# Editing a nanobody against CutA

The target is the divalent-cation tolerance protein CutA from Beijerinckiaceae: MPTPFALVMTTCGDEANASLIATRLVEKRLAACVQMFQIASVYRWEGAVQRANEWMLLCKIRASDYAMVEAAIRAEHTYSNPEIIEIGIEKGAQAYLDWLLIVTKGA

The starting binder is a nanobody of 114 residues: DVQLQESGGGLVQAGGSLRLSCAASGSTSSIEVMGWWRQAPGKEREFVARIFDDGDIYLADSVKGRFTISIDSAENTLALQMNRLKPEDTAVYYCFALSKSLYWGQGTQVTVSS

Modelled complex:
């Protein structure tokens, strides 16, 4: 059975916005932790392949909090249609999963 | 380091009540979260309840409406009031505290007879 936890991915155009979102999620106890790193994105736009440097956020959440997590991300996100997707966590080290549950609020 | 000592376990009939206590000592000023887990024989451990240092409470669905968690910050004592106990609540109950690390007590046995 999958765990009650999920990884939410969202992509920001700059570090300041990524940091703000990450901080909000942890402060609200919606995410146990948020990992941030630079990415290179390749995508099609206006008939051409485009490249951009962006920031990826990996947010460890309770799956039951997804709607609140999405709302908190949208409240601070600078993109009009941001990437926000959830991936269920199928397995994890039990001590780490225990920590996730302990530090998050829960709906 | 934090040391945790549970007390208050015992044998009780279904429908009855018990109050568990957990006294924290050592480096207690940095504790952010305290709470309870339980483990029944032959089963995986199960989260019960936790309370943040700002008073925010979370209880597992299986105990909502029956269990109450509280902390006496002057005494550094965590309590779990368990009402309307069921045989399914039979387990060893472990106190935990989160600060720099996750610390555990030794456990106290709760047995609910039918």
């Amino acid at each position: 059975m999958p765990t009650p936890f999920a990884l939410v991915m969202t992509t920001c155009g700059d570090e300041a916005n990524a940091s703000l979102i990450a901080t909000r999620l942890v402060e609200k106890r919606l995410a146990a932790c948020v990992q941030m790193f630079q990415i290179a994105s390749v995508y099609r736009w206006e008939g051409a392949v485009q490249r951009a440097n962006e920031w990826m956020l990996l947010c460890k959440i309770r799956a039951s909090d997804y709607a609140m997590v999405e709302a908190a991300i949208r409240a601070e996100h600078t993109y009009s249609n941001p990437e926000i997707i959830e991936i269920g966590i199928e397995k994890g080290a039990q001590a780490y999963l225990d920590w996730l549950l302990i530090v998050t609020k829960g709906a | 380091d934090v040391q945790l000592q549970e007390s208050g376990g015992g044998l009780v009939q279904a429908g009855g009540s018990l109050r568990l206590s957990c006294a924290a000592s050592g480096s207690t000023s940095s504790i952010e979260v305290m709470g309870w887990w339980r483990q029944a024989p032959g089963k995986e451990r199960e989260f019960v309840a936790r309370i943040f240092d700002d008073g925010d409470i979370y209880l597992a669905d299986s105990v909502k409406g029956r269990f109450t968690i509280s902390i006496d910050s002057a005494e550094n004592t965590l309590a779990l009031q368990m009402n309307r106990l069921k045989p399914e609540d039979t387990a060893v109950y472990y106190c935990f505290a989160l600060s720099k690390s996750l610390y555990w007590g030794q456990g106290t046995q709760v047995t609910v007879s039918s």

The site combines a helix near the target's C-terminus (including D98, W99, L101, I102 and V103), the tail that follows, and R29 and R62. Binder V33, F96 and L102 gather around target I102, binder R45 pairs with target D98, and the binder's CDR2 loop meets the target's positively charged R29, R62 and K105.

Every structure and effect here is predicted, and none comes from measurement. Numbering is sequential along each chain, not by an antibody scheme. Each round edits the current lead, initially the starting binder, and edits carry forward only if they improve on it.

## Round 1

Binder D53 grazes target R29, D56 forms salt bridges with target R29 and K105, and Y58 hydrogen-bonds to and rests against target R62. In CDR3, L98 brushes target W99, I102 and V103. After D53F+D56E+Y58V+L98F, does predicted binding go down?

Result: Yes, steeply, and no reliable complex emerges. Disturbing CDR2's polar contacts may be responsible, but the four edits cannot be separated.

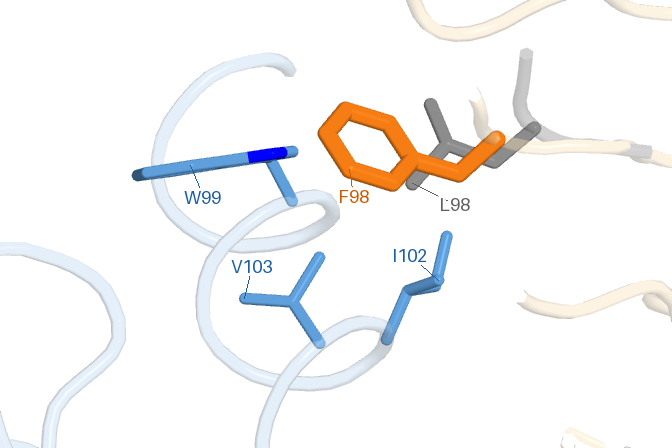
L98F beside target W99, I102 and V103, with the old side chain gray, the new one orange and target residues blue. The close-ups each come from a single predicted structure, whose polar contacts are dashed; the text follows the consensus of the predictions, so the two can differ.

## Round 2

Binder L98 only skims target W99, I102 and V103. Is L98F alone a weaker or stronger partner?

Result: Apparently neither, by prediction. The ring settles against target W99 and V103 without evident benefit. This suggests that round 1's loss involves its other edits.

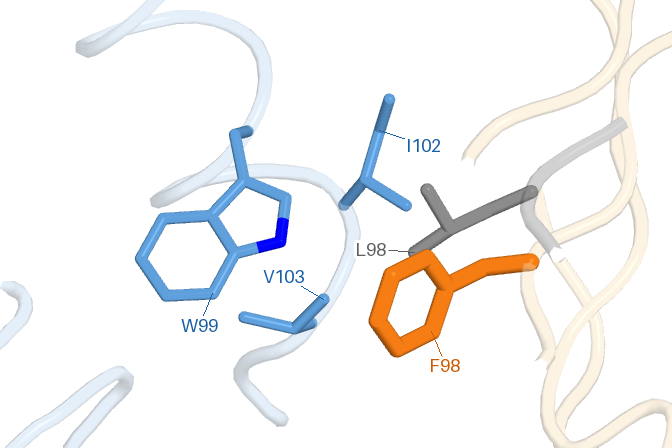
L98F with target W99, I102 and V103.

## Round 3

Binder Y58 offers target R62 both a ring and a hydrogen bond. Does Y58F improve binding?

Result: No, it is predicted to be roughly neutral. The ring still lies against R62, so the hydroxyl seems dispensable.

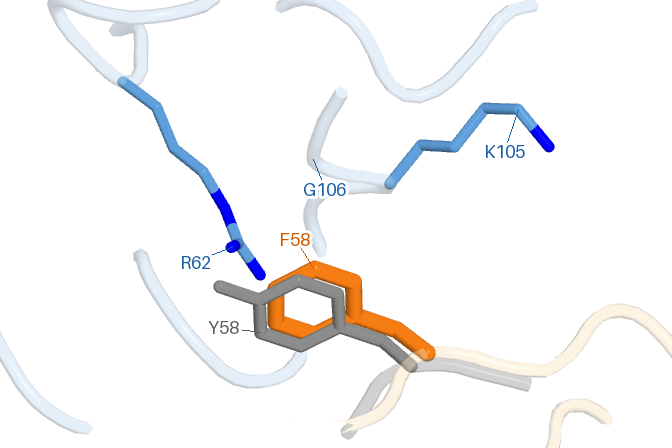
Y58F with target R62, K105 and G106.

## Round 4

Binder L98 sits loosely by target W99, I102 and V103. Does L98M undermine what the current lead does well?

Result: No, it keeps pace in the model. Methionine reaches target V103, but this position seems indifferent among the hydrophobic residues tried.

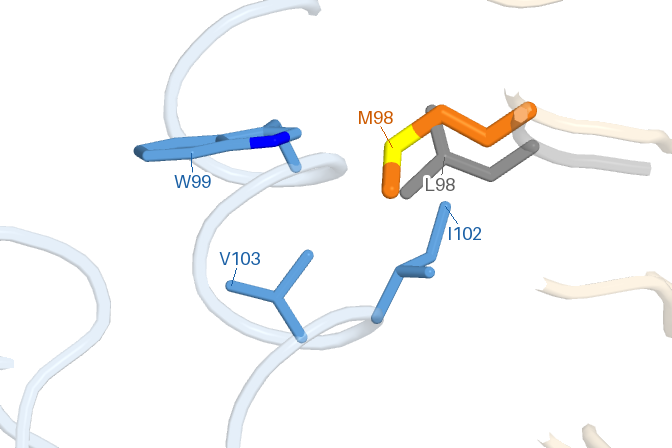
L98M with target W99, I102 and V103.

## Round 5

Binder V33, in CDR1, touches target I102, and Y58 meets target R62. K100 and S101 in CDR3 have no steady partner. What is the likely effect of V33A+Y58A+K100S+S101R?

Result: Likely a loss in binding, with the binder's placement uncertain. Two contacting side chains shrink to methyl groups, which could loosen the fit, though no edit is isolated.

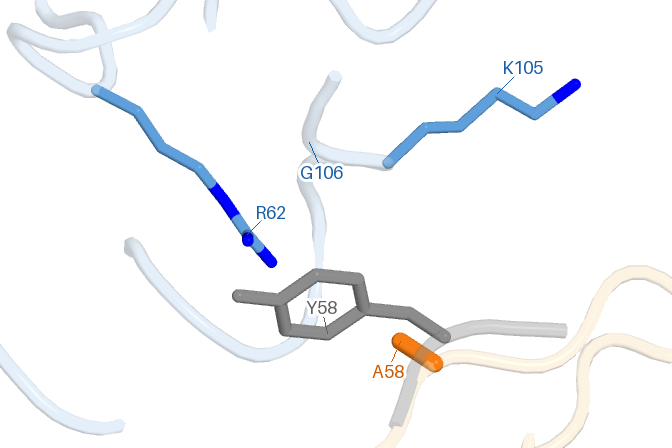
Y58A with target R62, K105 and G106.

## Round 6

Binder D54, in CDR2, forms a salt bridge with target R29. Does predicted binding fall after D54W?

Result: Yes, it falls, and the model finds no dependable arrangement. Tryptophan removes the negative charge and adds bulk, either of which could matter beside R29.

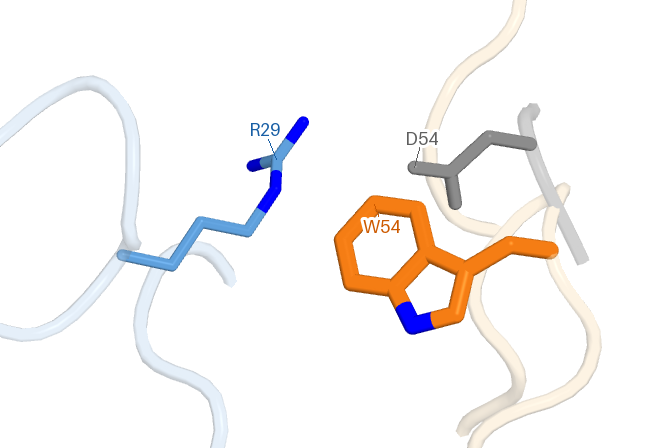
D54W with target R29.

## Round 7

Binder F96, in CDR3, presses against target I102. Is F96Y a weaker or stronger partner?

Result: Much weaker, the prediction suggests, with no trustworthy complex. The only addition is a hydroxyl, which may be crowded or buried without a hydrogen-bond partner.

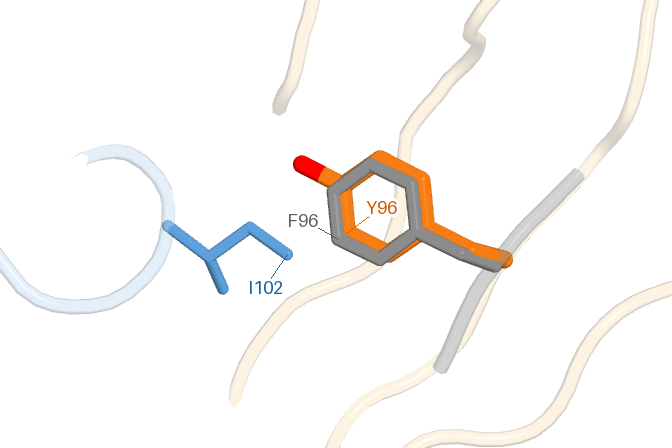
F96Y with target I102.

## Round 8

Binder D54 and D56 pair with target R29, and D56 also with target K105. Binder L98 skims the helix, while L102 contacts target I102. Does D54N+D56I+L98K+L102R improve binding?

Result: No, predicted binding is far worse and the placement is unresolved. Acids vanish opposite positive residues while positive charges arrive at a hydrophobic patch. Either mismatch could contribute.

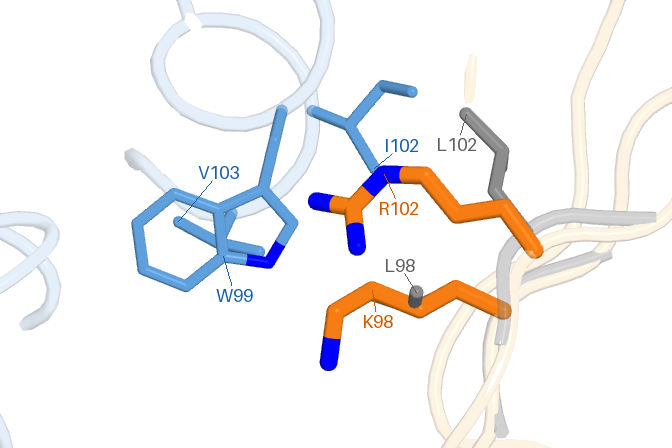
L102R and L98K, overlaid on the earlier design's pose, with target W99, I102 and V103.

## Round 9

Binder L102, in CDR3, leans on target I102. Does L102M undermine the current lead's hold?

Result: No, it is predicted to build on it, and L102M joins the current lead. Methionine touches the same target residue, so the contacts do not explain the gain. Its flexibility may allow a closer fit.

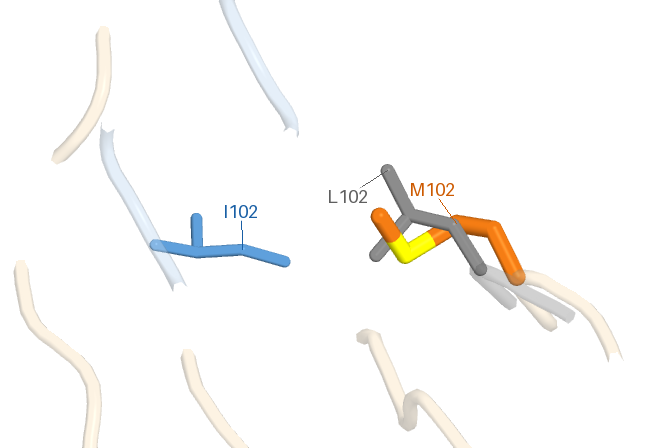
L102M with target I102.

## Round 10

Binder Y58 still hydrogen-bonds to and lies against target R62. What is the likely effect of Y58F alongside binder M102?

Result: Likely no real change. The ring touches target R62 and now G106, and again the hydroxyl appears optional.

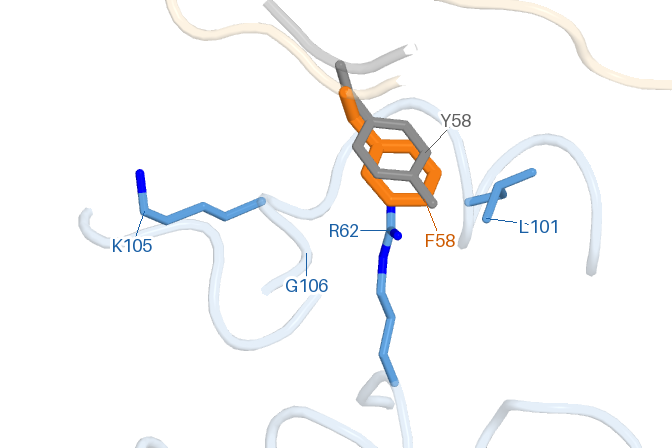
Y58F with target R62, L101, K105 and G106.

## Round 11

Binder R50, in CDR2, hydrogen-bonds to the backbone of target I102 and T104, close to the like-charged target R62. Does predicted binding drop after R50Y?

Result: Yes, it drops. Tyrosine hydrogen-bonds to target R62 and the backbone of L101 and T104, and touches target I102. Other contacts shift, and binder Y58 loses its hydrogen bond to R62. Arginine may suit the backbone carbonyls at the helix end well enough to outweigh the nearby repulsion.

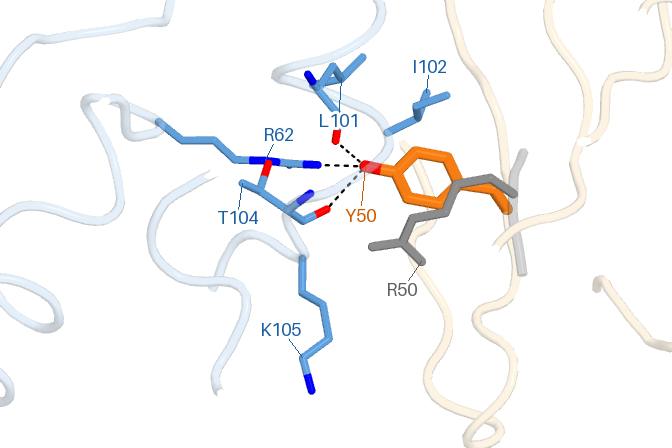
R50Y with target R62, L101, I102, T104 and K105.

## Round 12

Binder Y58 meets target R62 through both ring and hydroxyl. Is Y58N a weaker or stronger partner?

Result: Weaker, it appears from the model. Asparagine keeps a hydrogen bond to R62 but loses the close packing. Together with Y58F, this implies that tyrosine contributes mainly through its ring.

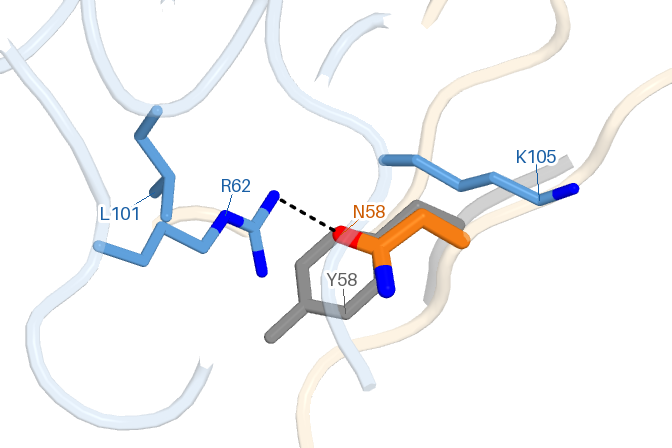
Y58N with target R62, L101 and K105.

## Round 13

Binder V33 now just grazes target I102, which binder M102 contacts. F52, in CDR2, rests on target R29 and V103, and Y58 on target R62. Does V33A+F52M+Y58E+M102I improve binding?

Result: Yes, greatly, by prediction, and all four edits enter the current lead. Binder E58 forms a salt bridge with target R62, touches K105 and hydrogen-bonds to the backbone of G106. Binder I102 spans target D98, W99 and I102, while M52 and A33 keep their predecessors' partners. Binder R50 now lies near target R29 instead of R62.

Charge pairing may more than replace the ring at 58, and helix coverage is broader, but this round cannot divide the credit.

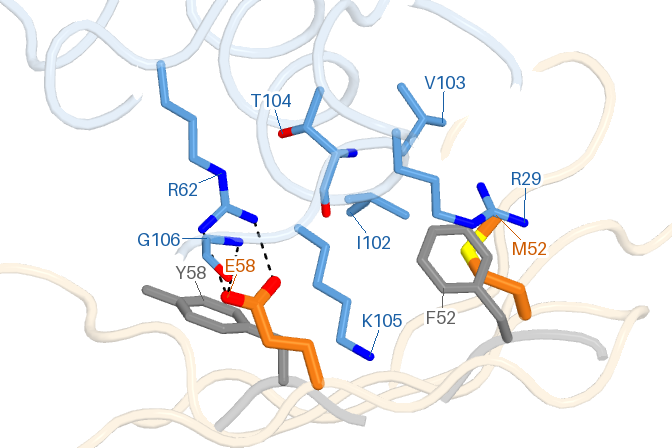
Y58E and F52M with target R29, R62, I102, V103, T104, K105 and G106.

## Round 14

Binder D56 pairs with target R29 and K105, and I57 makes a backbone hydrogen bond to K105. Binder L98 touches target W99, and binder I102 covers target D98, W99 and I102. Does D56T+I57L+L98F+I102V undermine the current lead?

Result: Yes, severely, in the prediction. Binder T56 and L57 have no steady contacts, V102 reaches only target I102, and F98 lies on target I102 and V103. Binder D54 also loses target R29. Lost salt bridges and thinner helix coverage are both plausible causes.

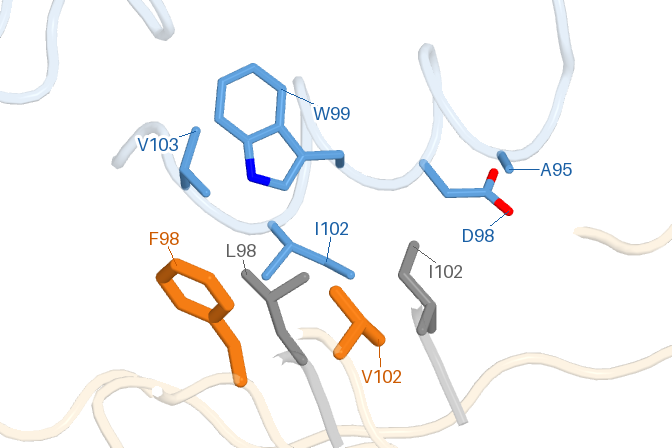
I102V and L98F with target A95, D98, W99, I102 and V103.

## Round 15

Binder R50 hydrogen-bonds to the backbone of target I102 and T104, near the positive target R29. What is the likely effect of R50L?

Result: Likely a large loss in binding, with no credible placement. Leucine's side chain cannot donate hydrogen bonds, which may explain why removing a repulsive charge does not help.

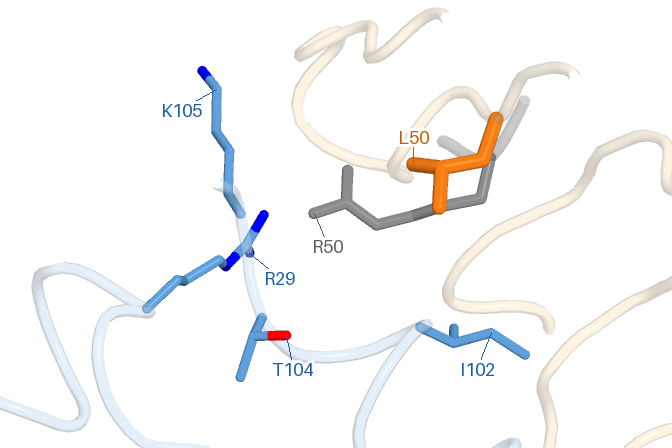
R50L with target R29, I102, T104 and K105.

## Round 16

Binder I57 holds target K105 through a backbone bond. Binder F96 touches target I102, L98 touches target W99, and binder I102 touches both plus target D98. After I57S+F96W+L98Y+I102H, does predicted binding decline?

Result: Yes, sharply, and the complex cannot be modelled reliably. Bulkier, more polar rings may fit the helix poorly, echoing F96Y, though no single edit can be blamed.

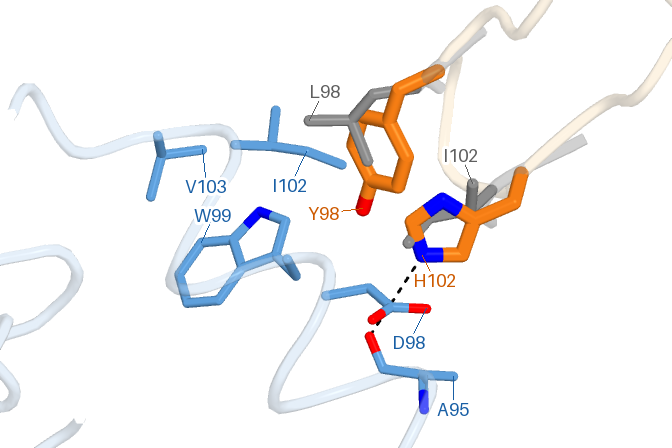
I102H and L98Y with target A95, D98, W99, I102 and V103.

## Round 17

Binder A33 grazes target I102, R50 bonds to the target backbone, L98 touches target W99, and binder I102 spans the helix. Is A33V+R50K+L98M+I102T a weaker or stronger partner?

Result: Weaker, according to the model. Binder V33 and M98 reach target I102, and K50 retains backbone bonds while sitting near target R62. Binder T102 has no steady contact, and binder D53 replaces D54 and D56 opposite target R29. The lost hydrophobic contact at 102 is one suspect among several.

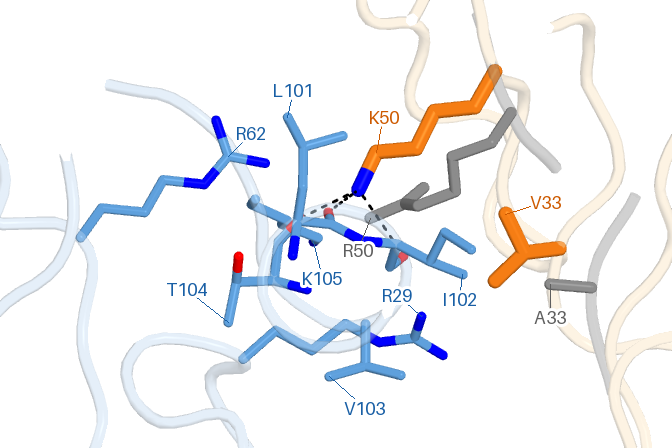
R50K and A33V with target R29, R62, L101, I102, V103, T104 and K105.

## Round 18

Binder M52 lies against target R29 and V103. Does restoring phenylalanine with M52F improve binding?

Result: No, it makes predicted binding far worse. The ring touches target R29, T104 and K105 but misses V103. Binder D54 switches from target R29 to K105, and binder R45 loses its salt bridge with target D98. Methionine therefore matters in this background, perhaps because a rigid ring displaces the binder.

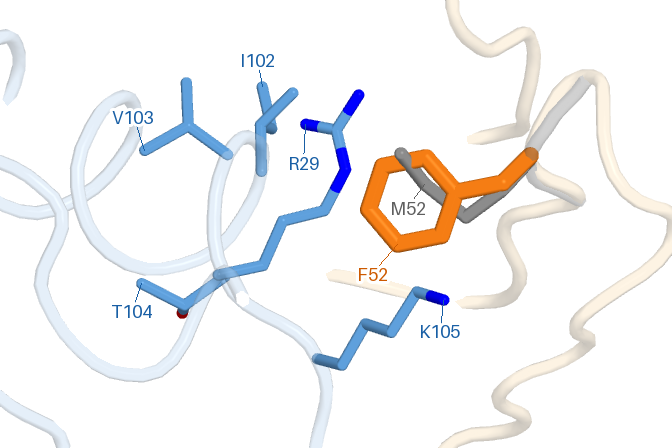
M52F, with the old binder overlaid on the new pose, beside target R29, I102, V103, T104 and K105.

## Round 19

Binder R50 bonds to the backbone of target I102 and T104, D54 pairs with target R29, I57 holds target K105, and binder I102 spans the helix. Does R50K+D54Y+I57V+I102V undermine the current lead?

Result: Yes, the predicted damage is large. Binder K50 keeps backbone bonds but sits near target R62, Y54 and V57 have no steady partners, and V102 touches only target I102. Binder D56 also loses its salt bridge with R29. Several losses probably add up.

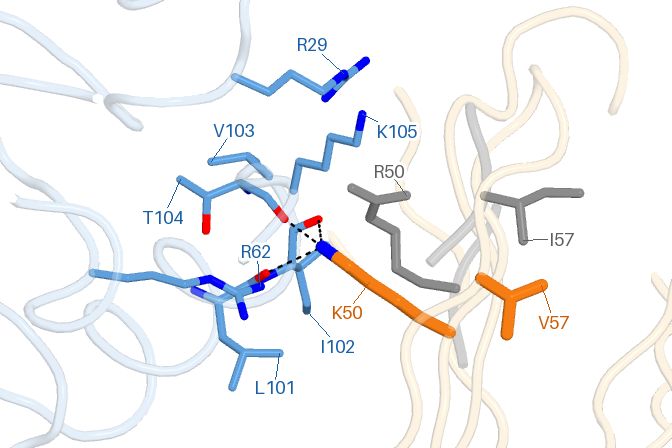
R50K and I57V with target R29, R62, L101, I102, V103, T104 and K105.

## What the target wants

The best design is that of round 13, carrying V33A+F52M+Y58E+L102I relative to the start: DVQLQESGGGLVQAGGSLRLSCAASGSTSSIEAMGWWRQAPGKEREFVARIMDDGDIELADSVKGRFTISIDSAENTLALQMNRLKPEDTAVYYCFALSKSIYWGQGTQVTVSS

It is predicted to bind far better than the starting nanobody, with moderate confidence in the modelled interface.

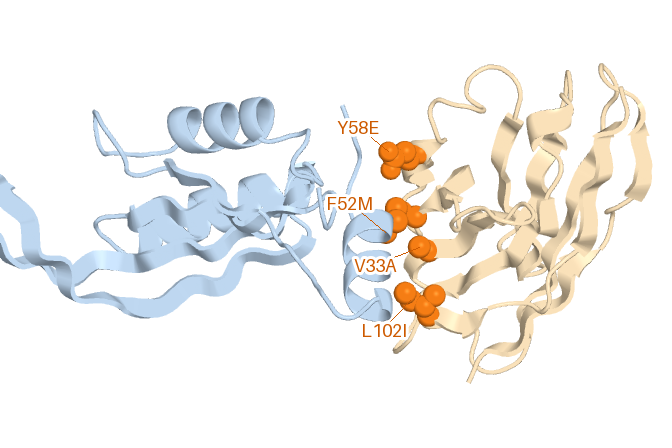
The whole final complex, with the target pale blue, the binder pale orange and side chains that differ from the start as orange spheres.

Against the target helix, the predictions favor well-fitted hydrophobic side chains: binder W37 and F47 by target L101, and binder F96 and I102 by target I102. Methionine at binder 102 also improves on leucine, while binder 98 tolerates leucine, phenylalanine or methionine in the starting background. In the final design, methionine at 52 is strongly preferred to phenylalanine.

Opposite target R29, R62 and K105, they favor acids at binder 54, 56 and 58, although only 54 has its acid tested by a single edit. Binder R50 serves the backbone at the helix end, and binder R45 pairs with target D98.

They disfavor tyrosine at 96, tyrosine or leucine at 50, tryptophan at 54 and asparagine at 58. Valine or polar residues at binder 102 also look risky, though they appear only in combinations.